# An antibody Fv against dodecin

The target is dodecin from Actinomycetes.

Target sequence: MSNHTYRVTEIVGTSPDGVDEAIRNGINRASQTLRNLDWFEVTQVRGQLEDGQIAHWQVGLKVGFRLEESE

Starting Fv: VH: EVQLVESGGGVVQPGGSLRLSCVASGFTFSDYEDNWVRQAPGKGLEWVAFVSTDGKKKYYAESVRGRFTISRDDSKNTVFLQMDSLRPEDTAIYYCAKIYLDKERNETISYFQHWGQGTLVTVSS VL: QSALTQPASVSGSPGQSITISCTGTSSNLGDNQLVSWYRQHPGEAPKAIIFDNSKRPSGISNRFSGSKFGNTASLTISGLQAEDEADYYCAANLNGYTWLFGGGTKVTVL

Computed backbone of the complex, before any changes:
């Protein structure tokens, strides 16, 4: 087992269908191009309101991905 | 100049096996994820298989899962497709195709940047 | 065995603009999927002409443009030329590793 170094970046996942779906959307989109995504951390949960209703959830995420060995 | 050269195609009977090779040159082999894409005569493109740059992640189209195995050998700059239990519907031109991975960012540019000219596999009696 | 839906053929006269549609579902061509387009002249390997929904690889004419709205991607060829006569395929990156192509569109220049 080797020690890993992670690069961390922030994304916001959104969904009208709840916090879980907002997180999945964020991770699924990041996974289209980012490799070695190993973990995420929810940093905040927000909701956009329209006419007194939640229009969609906005979930801030830190995502960590493992840096490959160079050379 | 980037070159991908497929080989190993030919005529086989149903139930037979073939091993395709794709030899790469003109770029850093380990910077690319590898794919096979096939095209039946007169038909469209069908994605077949994927292997990651380190050779550890492999994915297959449902139509070939359990019968085909993709692999890579970095010492030979070669990608392989082992095709077992071949069926007539596997008849196609097989292309190798590569997607660039920026290892510093662990990020792909998500499209098939380089294609070989293909090798024909014919499965018939 | 599913494919993204493309028209079987599209034709136009030289100098005209044509558009090829590529339609999927929310699961295979939705907000999370990136679309690329490939041109294939007879007897040749495919060549990428659009990636990331709307970007052009180096060396591809700005006559080619791409867009995506809802579950439909579109390729537009403006200033149609004889060399544009080919088969065109859309492709979606389903989950980062696996791919789905459209059925292909034959473009004929009249």
């Amino acid at each position: 087992m080797s020690n890993h170094t992670y690069r961390v970046t922030e994304i916001v996942g959104t969904s009208p269908d709840g916090v879980d779906e907002a997180i999945r959307n964020g991770i699924n989109r990041a996974s289209q191009t980012l490799r070695n995504l190993d973990w995420f951390e929810v940093t905040q949960v927000r909701g956009q309101l329209e006419d007194g209703q939640i229009a969609h959830w906005q979930v801030g995420l830190k995502v960590g991905f493992r840096l490959e060995e160079s050379e | 100049e980037v070159q991908l050269v497929e080989s190993g195609g030919g005529v086989v009977q149903p139930g037979g096996s073939l091993r395709l090779s794709c030899v790469a040159s003109g770029f850093t082999f380990s910077d690319y994820e590898d794919n096979w894409v096939r095209q039946a005569p007169g038909k469209g493109l069908e994605w077949v298989a994927f292997v990651s740059t380190d050779g550890k992640k492999k994915y297959y189209a449902e139509s070939v899962r359990g019968r085909f195995t993709i692999s890579r050998d970095d010492s030979k700059n070669t990608v392989f497709l082992q095709m077992d239990s071949l069926r007539p519907e596997d008849t196609a031109i097989y292309y190798c195709a590569k997607i660039y991975l920026d290892k510093e960012r662990n990020e792909t540019i998500s499209y098939f940047q380089h294609w070989g000219q293909g090798t024909l596999v014919t499965v018939s009696s | 065995q599913s494919a993204l839906t493309q028209p079987a053929s599209v034709s136009g006269s030289p100098g005209q603009s044509i558009t090829i549609s590529c339609t999927g579902t929310s699961s295979n061509l939705g907000d999370n999927q990136l679309v690329s387009w490939y041109r294939q002249h007879p007897g040749e390997a495919p060549k990428a002409i659009i990636f990331d929904n709307s970007k052009r690889p180096s060396g591809i004419s700005n006559r080619f443009s791409g867009s995506k709205f809802g579950n439909t991607a579109s390729l537009t060829i403006s200033g149609l030329q004889a060399e544009d006569e080919a088969d065109y395929y859309c492709a979606a990156n389903l989950n980062g590793y696996t791919w789905l192509f459209g059925g292909g569109t034959k473009v004929t220049v009249l």

Every structure and binding outcome here is a computed prediction, and none has been measured.

## The light-chain loops and the target helix

Step 1 makes light-chain T98R (numbering is sequential along each chain), replacing a CDR-L3 threonine with no consistent target contact. The thing to know about T98R is that it leaves predicted binding about the same. The complex cannot be modelled reliably, so contacts offer no explanation. The starting Fv remains the best design so far.

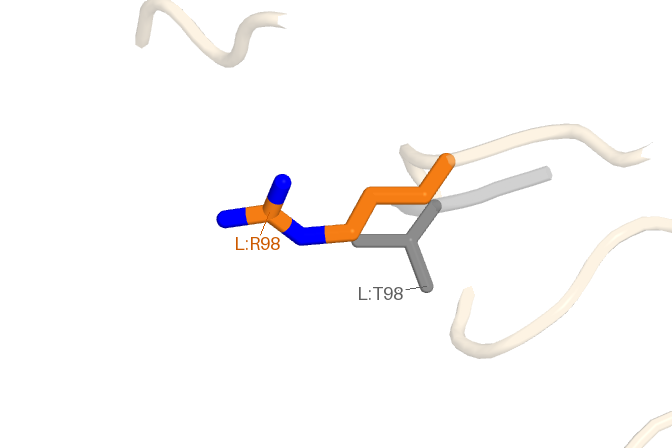
Light-chain T98R, with the old side chain gray and the new one orange; target residues, blue in other close-ups, are too distant to draw. Dashes in these pictures mark polar contacts in a single prediction; the description keeps to bonds found in a majority of the models.

Step 2 pairs heavy-chain T108S with light-chain N32Y. Thr108, in CDR-H3, hydrogen-bonds to the target's Thr33 backbone and rests against Arg35; Asn32, in CDR-L1, has a backbone hydrogen bond with target Gln32. Together the substitutions hardly alter predicted affinity and are dropped. Ser108 keeps the backbone pairing and bonds to target Arg35, while Tyr32 bonds to target Asn25 and lies along the helix. The new contacts may simply offset those lost.

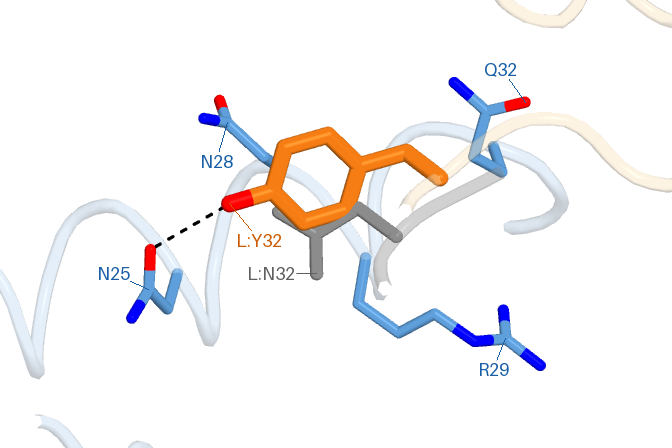
Light-chain N32Y with target Asn25, Asn28, Arg29 and Gln32.

Step 3 tries light-chain N32T alone, again replacing the asparagine bonded to target Gln32. Relative to the best design so far, it is predicted to bind about equally and is not kept. Threonine trades that bond for packing against target Asn25, Asn28 and Arg29, apparently an even exchange.

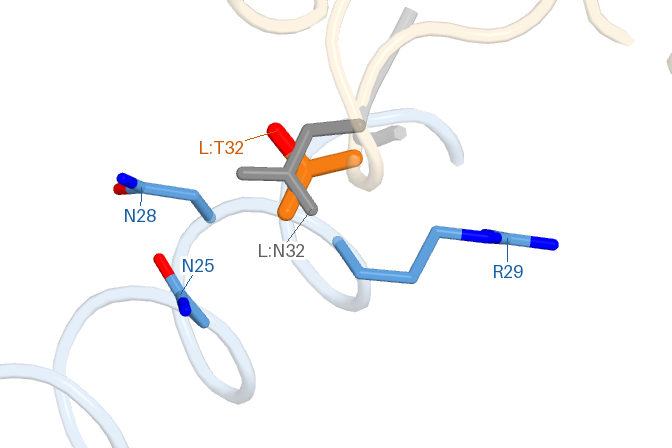
Light-chain N32T with target Asn25, Asn28 and Arg29.

Step 4 combines light-chain N32S and L34I, whose original residues touch target Gln32 and Arg29 respectively. The pair leaves the predicted interaction about as strong and is set aside. Ser32 meets target Asn28, Ile34 keeps the Arg29 contact and adds a backbone bond with Gln32, and light-chain Asp52 forms a salt bridge with target Arg29. Heavy-chain Thr108 loses a bond to target Thr33, perhaps cancelling the gains.

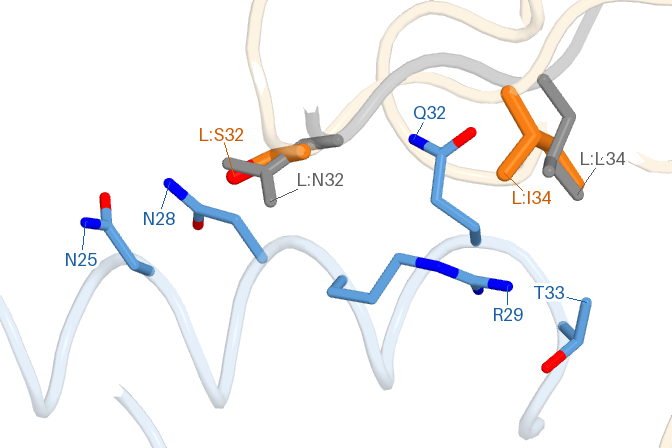
Light-chain N32S and L34I with target Asn28, Arg29, Gln32 and Thr33.

Step 5 makes light-chain L34I and G96K. Leu34 lies against target Arg29, and Gly96 has a backbone hydrogen bond with target Arg35. The substitutions decrease predicted affinity and are dropped. No dependable structure emerges. Since L34I is tolerated in step 4, lysine near the positive Arg35 is the likelier cause, though it is not tested alone.

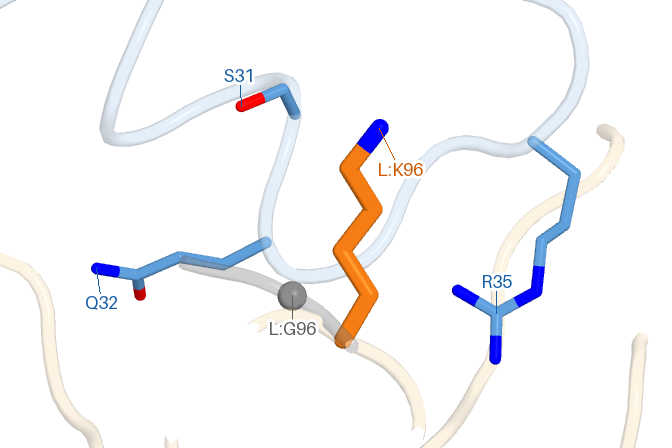
Light-chain G96K with target Ser31, Gln32 and Arg35.

Step 6 makes light-chain N32I and N93T, replacing asparagines that hydrogen-bond with target Gln32. This variant is expected to bind much like the best design so far, which stays in place. Ile32 rests against target Asn28 and Arg29, and Thr93 has a backbone bond with Gln32, suggesting that neither amide is essential here.

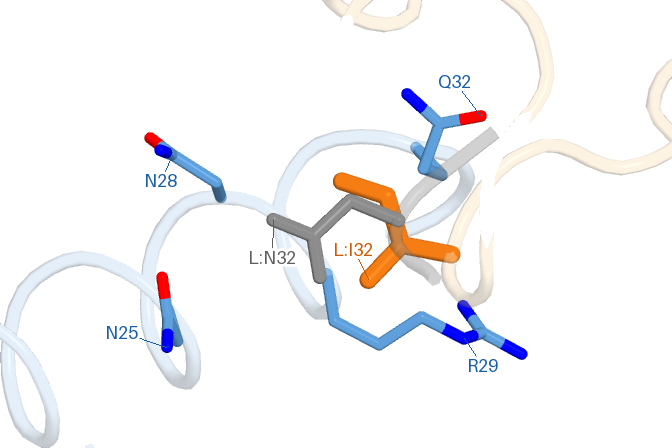
Light-chain N32I with target Asn25, Asn28, Arg29 and Gln32.

## CDR-H3 and the target loop around Arg35

Step 7 combines heavy-chain L101Y and light-chain L34D, replacing leucines that touch target Arg35 and Arg29 respectively. The pair leaves predicted binding essentially alone and is not kept. Tyr101 still meets Arg35 and hydrogen-bonds to target Glu68, Asp34 forms a salt bridge with Arg29, and heavy-chain Asn106 stops packing against Arg35. The new polar contacts may only repay the cost of shedding water.

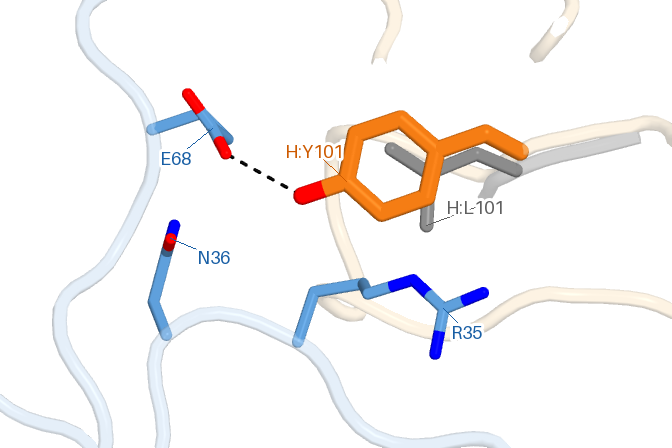
Heavy-chain L101Y with target Arg35, Asn36 and Glu68.

Step 8 makes heavy-chain E104D and T108A. Glu104 has a backbone bond with target Arg7, and Thr108 engages target Thr33 and Arg35. The substitutions barely alter computed affinity and are dropped. The Arg7 bond and the backbone pairing with Thr33 survive, although heavy-chain positions 106 and 108 no longer pack against Arg35. Main-chain bonds plausibly explain the tolerance of shorter side chains.

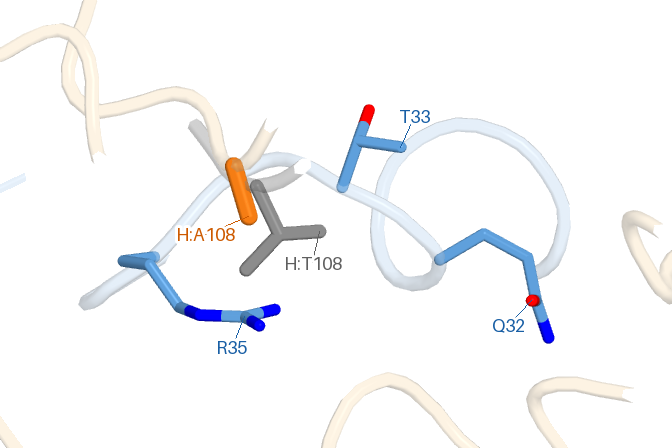
Heavy-chain T108A with target Gln32, Thr33 and Arg35.

Step 9 makes heavy-chain L101K, at the leucine resting on target Arg35. Relative to the best design so far, it is predicted to bind worse and is discarded. Its placement on the target is uncertain, but a positive charge beside arginine is a plausible penalty.

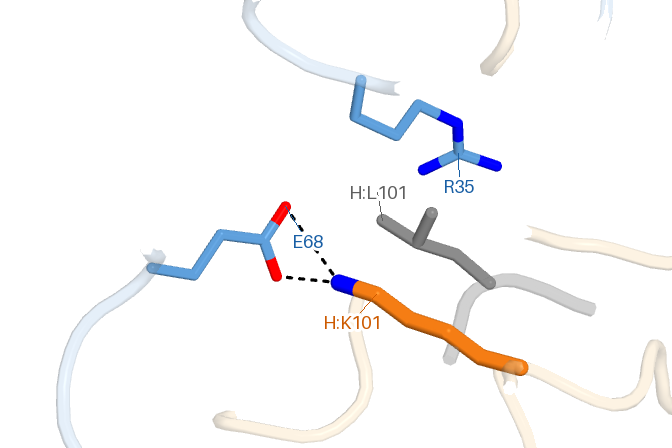
Heavy-chain L101K with target Arg35 and Glu68.

Step 10 makes heavy-chain N106G. Asn106 pairs backbone to backbone with target Arg35, packs against Arg35 and Phe65, and bonds to the Arg66 backbone. The thing to know about N106G is that it strengthens the predicted interaction, giving a new best design so far. Glycine keeps only the backbone pairing. Elsewhere, heavy-chain Thr53 and Lys103 reach target Glu68, and light-chain Leu34 gains a backbone bond with target Gln32. Removing the side chain may let the surrounding loops settle closer.

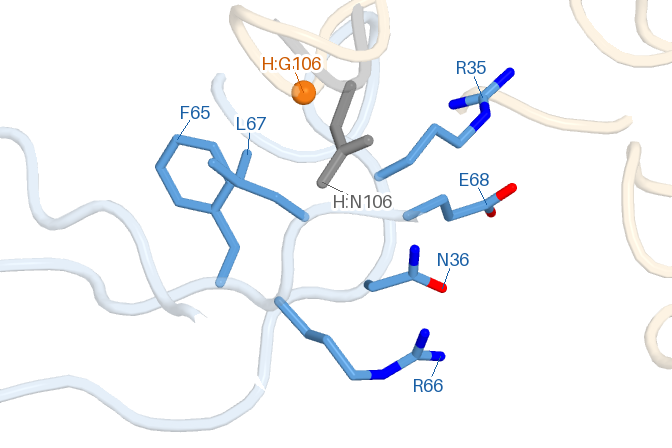
Heavy-chain N106G with target Arg35, Phe65, Arg66 and Glu68.

Step 11 adds heavy-chain L101F to the Gly106 design, where Leu101 still touches target Arg35. The substitution sharply decreases predicted affinity and is dropped. Phenylalanine contacts target Arg35 and Glu68, but the newly gained contacts of heavy-chain Lys103 and light-chain Leu34 disappear. A ring lacking tyrosine's hydroxyl may suit Glu68 poorly, although the tyrosine of step 7 sits in a different background.

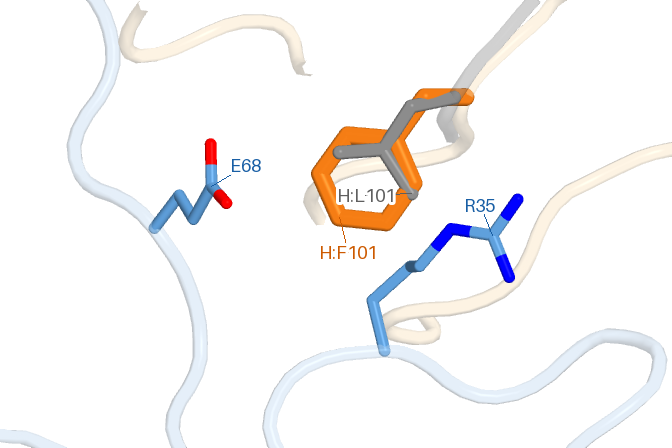
Heavy-chain L101F with target Arg35 and Glu68.

Step 12 makes heavy-chain R105I. Arg105 has a backbone bond with target Arg7 and lies against it despite their shared charge. The variant is expected to bind about as well as the best design so far and is not kept. Isoleucine preserves both bond and packing, suggesting that the charge matters little.

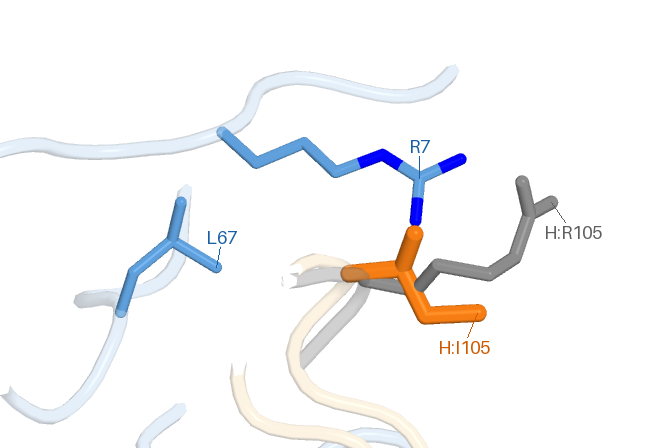
Heavy-chain R105I with target Arg7 and Leu67.

Step 13 combines heavy-chain L101F with light-chain N32D. Leu101 touches target Arg35, while Asn32 touches target Asn28 and bonds with Gln32. The pair greatly weakens the predicted interaction and is discarded. There is no trustworthy structure to inspect. L101F alone causes a large loss, so the aspartate's effect is unknown.

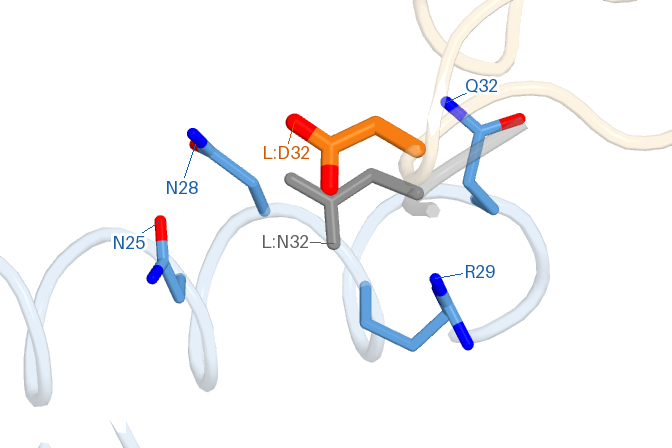
Light-chain N32D with target Asn25, Asn28, Arg29 and Gln32.

Step 14 makes heavy-chain T108Y and light-chain L94G. Thr108 bonds to target Thr33 and leans on Arg35; Leu94 has a backbone bond with target Gln32. The substitutions increase predicted affinity, and both join N106G in the best design so far. Tyr108 keeps the backbone pairing, lies along target Ser31 through Arg35, and bonds to the Ser31 and Gln32 backbones. Gly94 only grazes Gln32. Heavy-chain Phe50 now meets target Arg35, while heavy-chain Lys103 leaves target Glu68. The ring's broad coverage of the helix end may help, and glycine may make room for it, but their contributions cannot be separated.

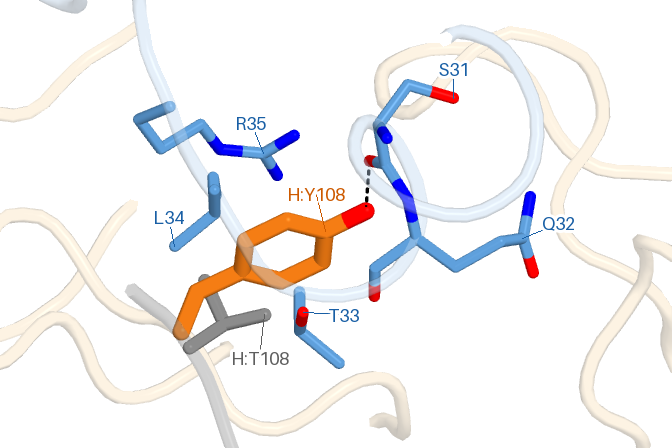
Heavy-chain T108Y with target Ser31, Gln32, Thr33, Leu34 and Arg35.

## CDR-H2 and the flanks of the interface

Step 15 makes heavy-chain F50Q and Y108Q. Phe50, in CDR-H2, rests against target Arg35, and Tyr108 covers the helix end. Relative to the best design so far, the variant is predicted to bind far worse and is dropped. Gln50 hydrogen-bonds to Arg35, and Gln108 keeps its pairing with target Thr33 but loses Ser31 and Leu34. Flexible polar side chains seem a poor replacement for aromatic packing at one or both positions.

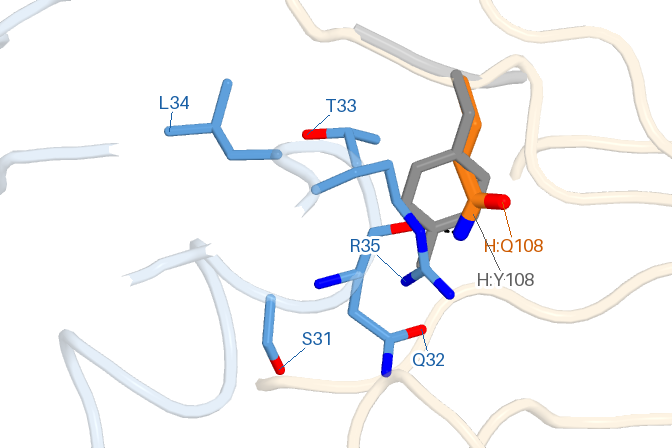
Heavy-chain Y108Q with target Ser31, Gln32, Thr33, Leu34 and Arg35.

Step 16 makes heavy-chain T53W and G106K. Thr53 hydrogen-bonds to target Glu68, and Gly106 pairs with the target's Arg35 backbone. The pair severely weakens the modelled interaction and is not kept. The binder cannot be placed with confidence. Either larger side chain could crowd the interface, and lysine adds positive charge near target Arg35 and Arg66.

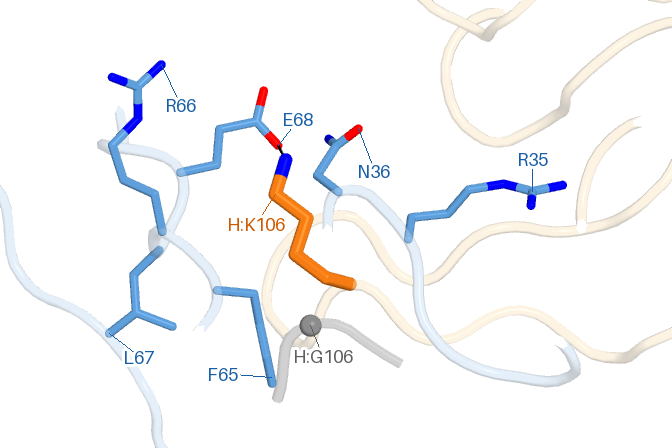
Heavy-chain G106K with target Arg35, Phe65, Arg66 and Glu68.

Step 17 makes heavy-chain D54L and R105A. Asp54 sits near the similarly charged target Glu68, and Arg105 packs and bonds with target Arg7. The substitutions greatly decrease predicted affinity and are discarded. Leu54 rests against Glu68, while Ala105 only brushes target Arg7, Leu34 and Phe65. Given the tolerance of isoleucine at position 105, losing the hold on Arg7 is a plausible cause, but D54L may contribute.

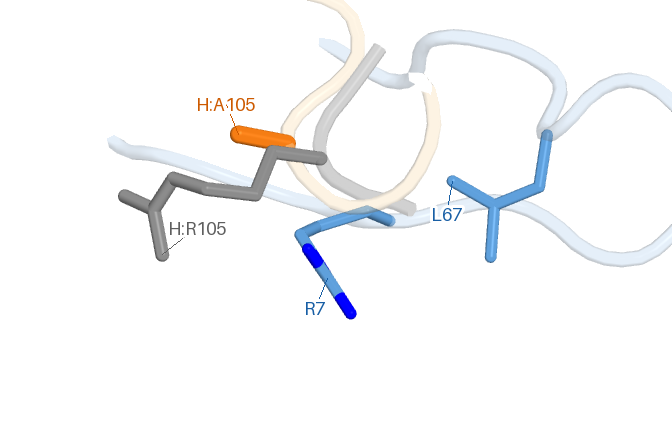
Heavy-chain R105A with target Arg7 and Leu67.

Step 18 makes light-chain N32K. Asn32 now hydrogen-bonds to target Asn25 and packs against Asn25, Asn28 and Arg29. The variant is expected to bind far worse than the best design so far and is dropped. Lysine touches target Asn28 and has a backbone bond with Gln32, while light-chain Leu34 loses its Arg29 packing and Gln32 bond. Neutral replacements are tolerated in the starting design, so repulsion from target Arg29 is a reasonable inference.

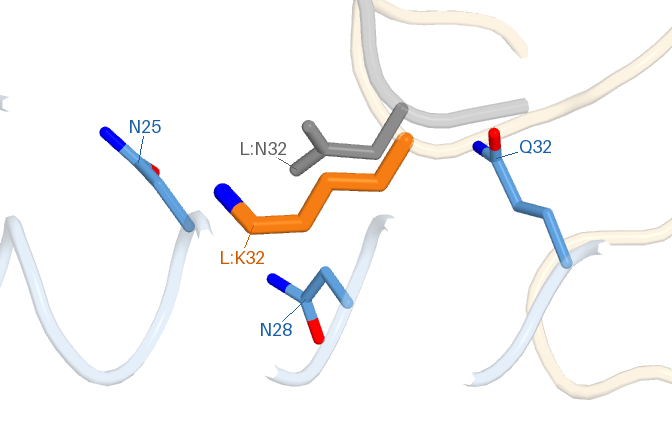
Light-chain N32K, with the old binder laid onto the new pose, beside target Asn25, Asn28 and Gln32.

## The whole interface

The best design overall comes from step 14 and carries heavy-chain N106G and T108Y with light-chain L94G. It is predicted to bind far better than the starting Fv, with moderate confidence in the modelled interface.

Final Fv: VH: EVQLVESGGGVVQPGGSLRLSCVASGFTFSDYEDNWVRQAPGKGLEWVAFVSTDGKKKYYAESVRGRFTISRDDSKNTVFLQMDSLRPEDTAIYYCAKIYLDKERGEYISYFQHWGQGTLVTVSS VL: QSALTQPASVSGSPGQSITISCTGTSSNLGDNQLVSWYRQHPGEAPKAIIFDNSKRPSGISNRFSGSKFGNTASLTISGLQAEDEADYYCAANGNGYTWLFGGGTKVTVL

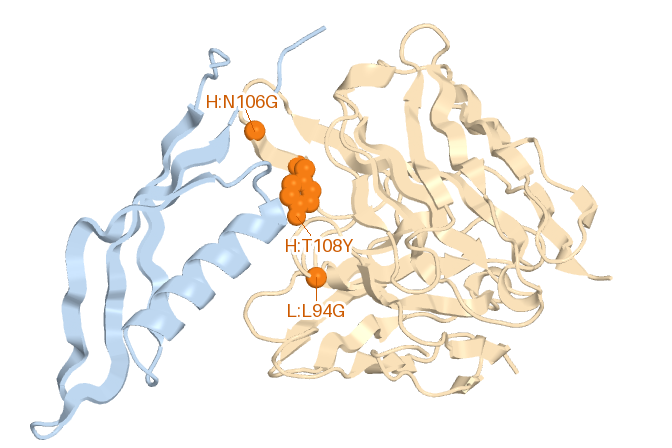
The final complex, with the target pale blue, the binder pale orange and side chains that differ from the start as orange spheres.

The predictions favor a binder that surrounds target Arg35, with a salt bridge from heavy-chain Glu33 and packing from heavy-chain Phe50 and Leu101 and light-chain Tyr97. Glycines at heavy-chain 106 and light-chain 96 supply backbone bonds to the same arginine. At the helix end, they favor heavy-chain Tyr108 together with light-chain Gly94.

On the flanks, the predictions favor a neutral residue at light-chain 32 and enough side chain at heavy-chain 105, arginine or isoleucine, to pack against target Arg7. The best design also has heavy-chain Thr53 bonded to target Glu68.

The predictions disfavor lysine or phenylalanine at heavy-chain 101 and lysine at light-chain 32. Paired substitutions argue less directly against lysine in place of either glycine beside target Arg35, and against exchanging the aromatics at heavy-chain 50 and 108 for glutamines. An added salt bridge or hydrogen bond often leaves predicted affinity unchanged, so each substitution is best judged by how the whole interface responds.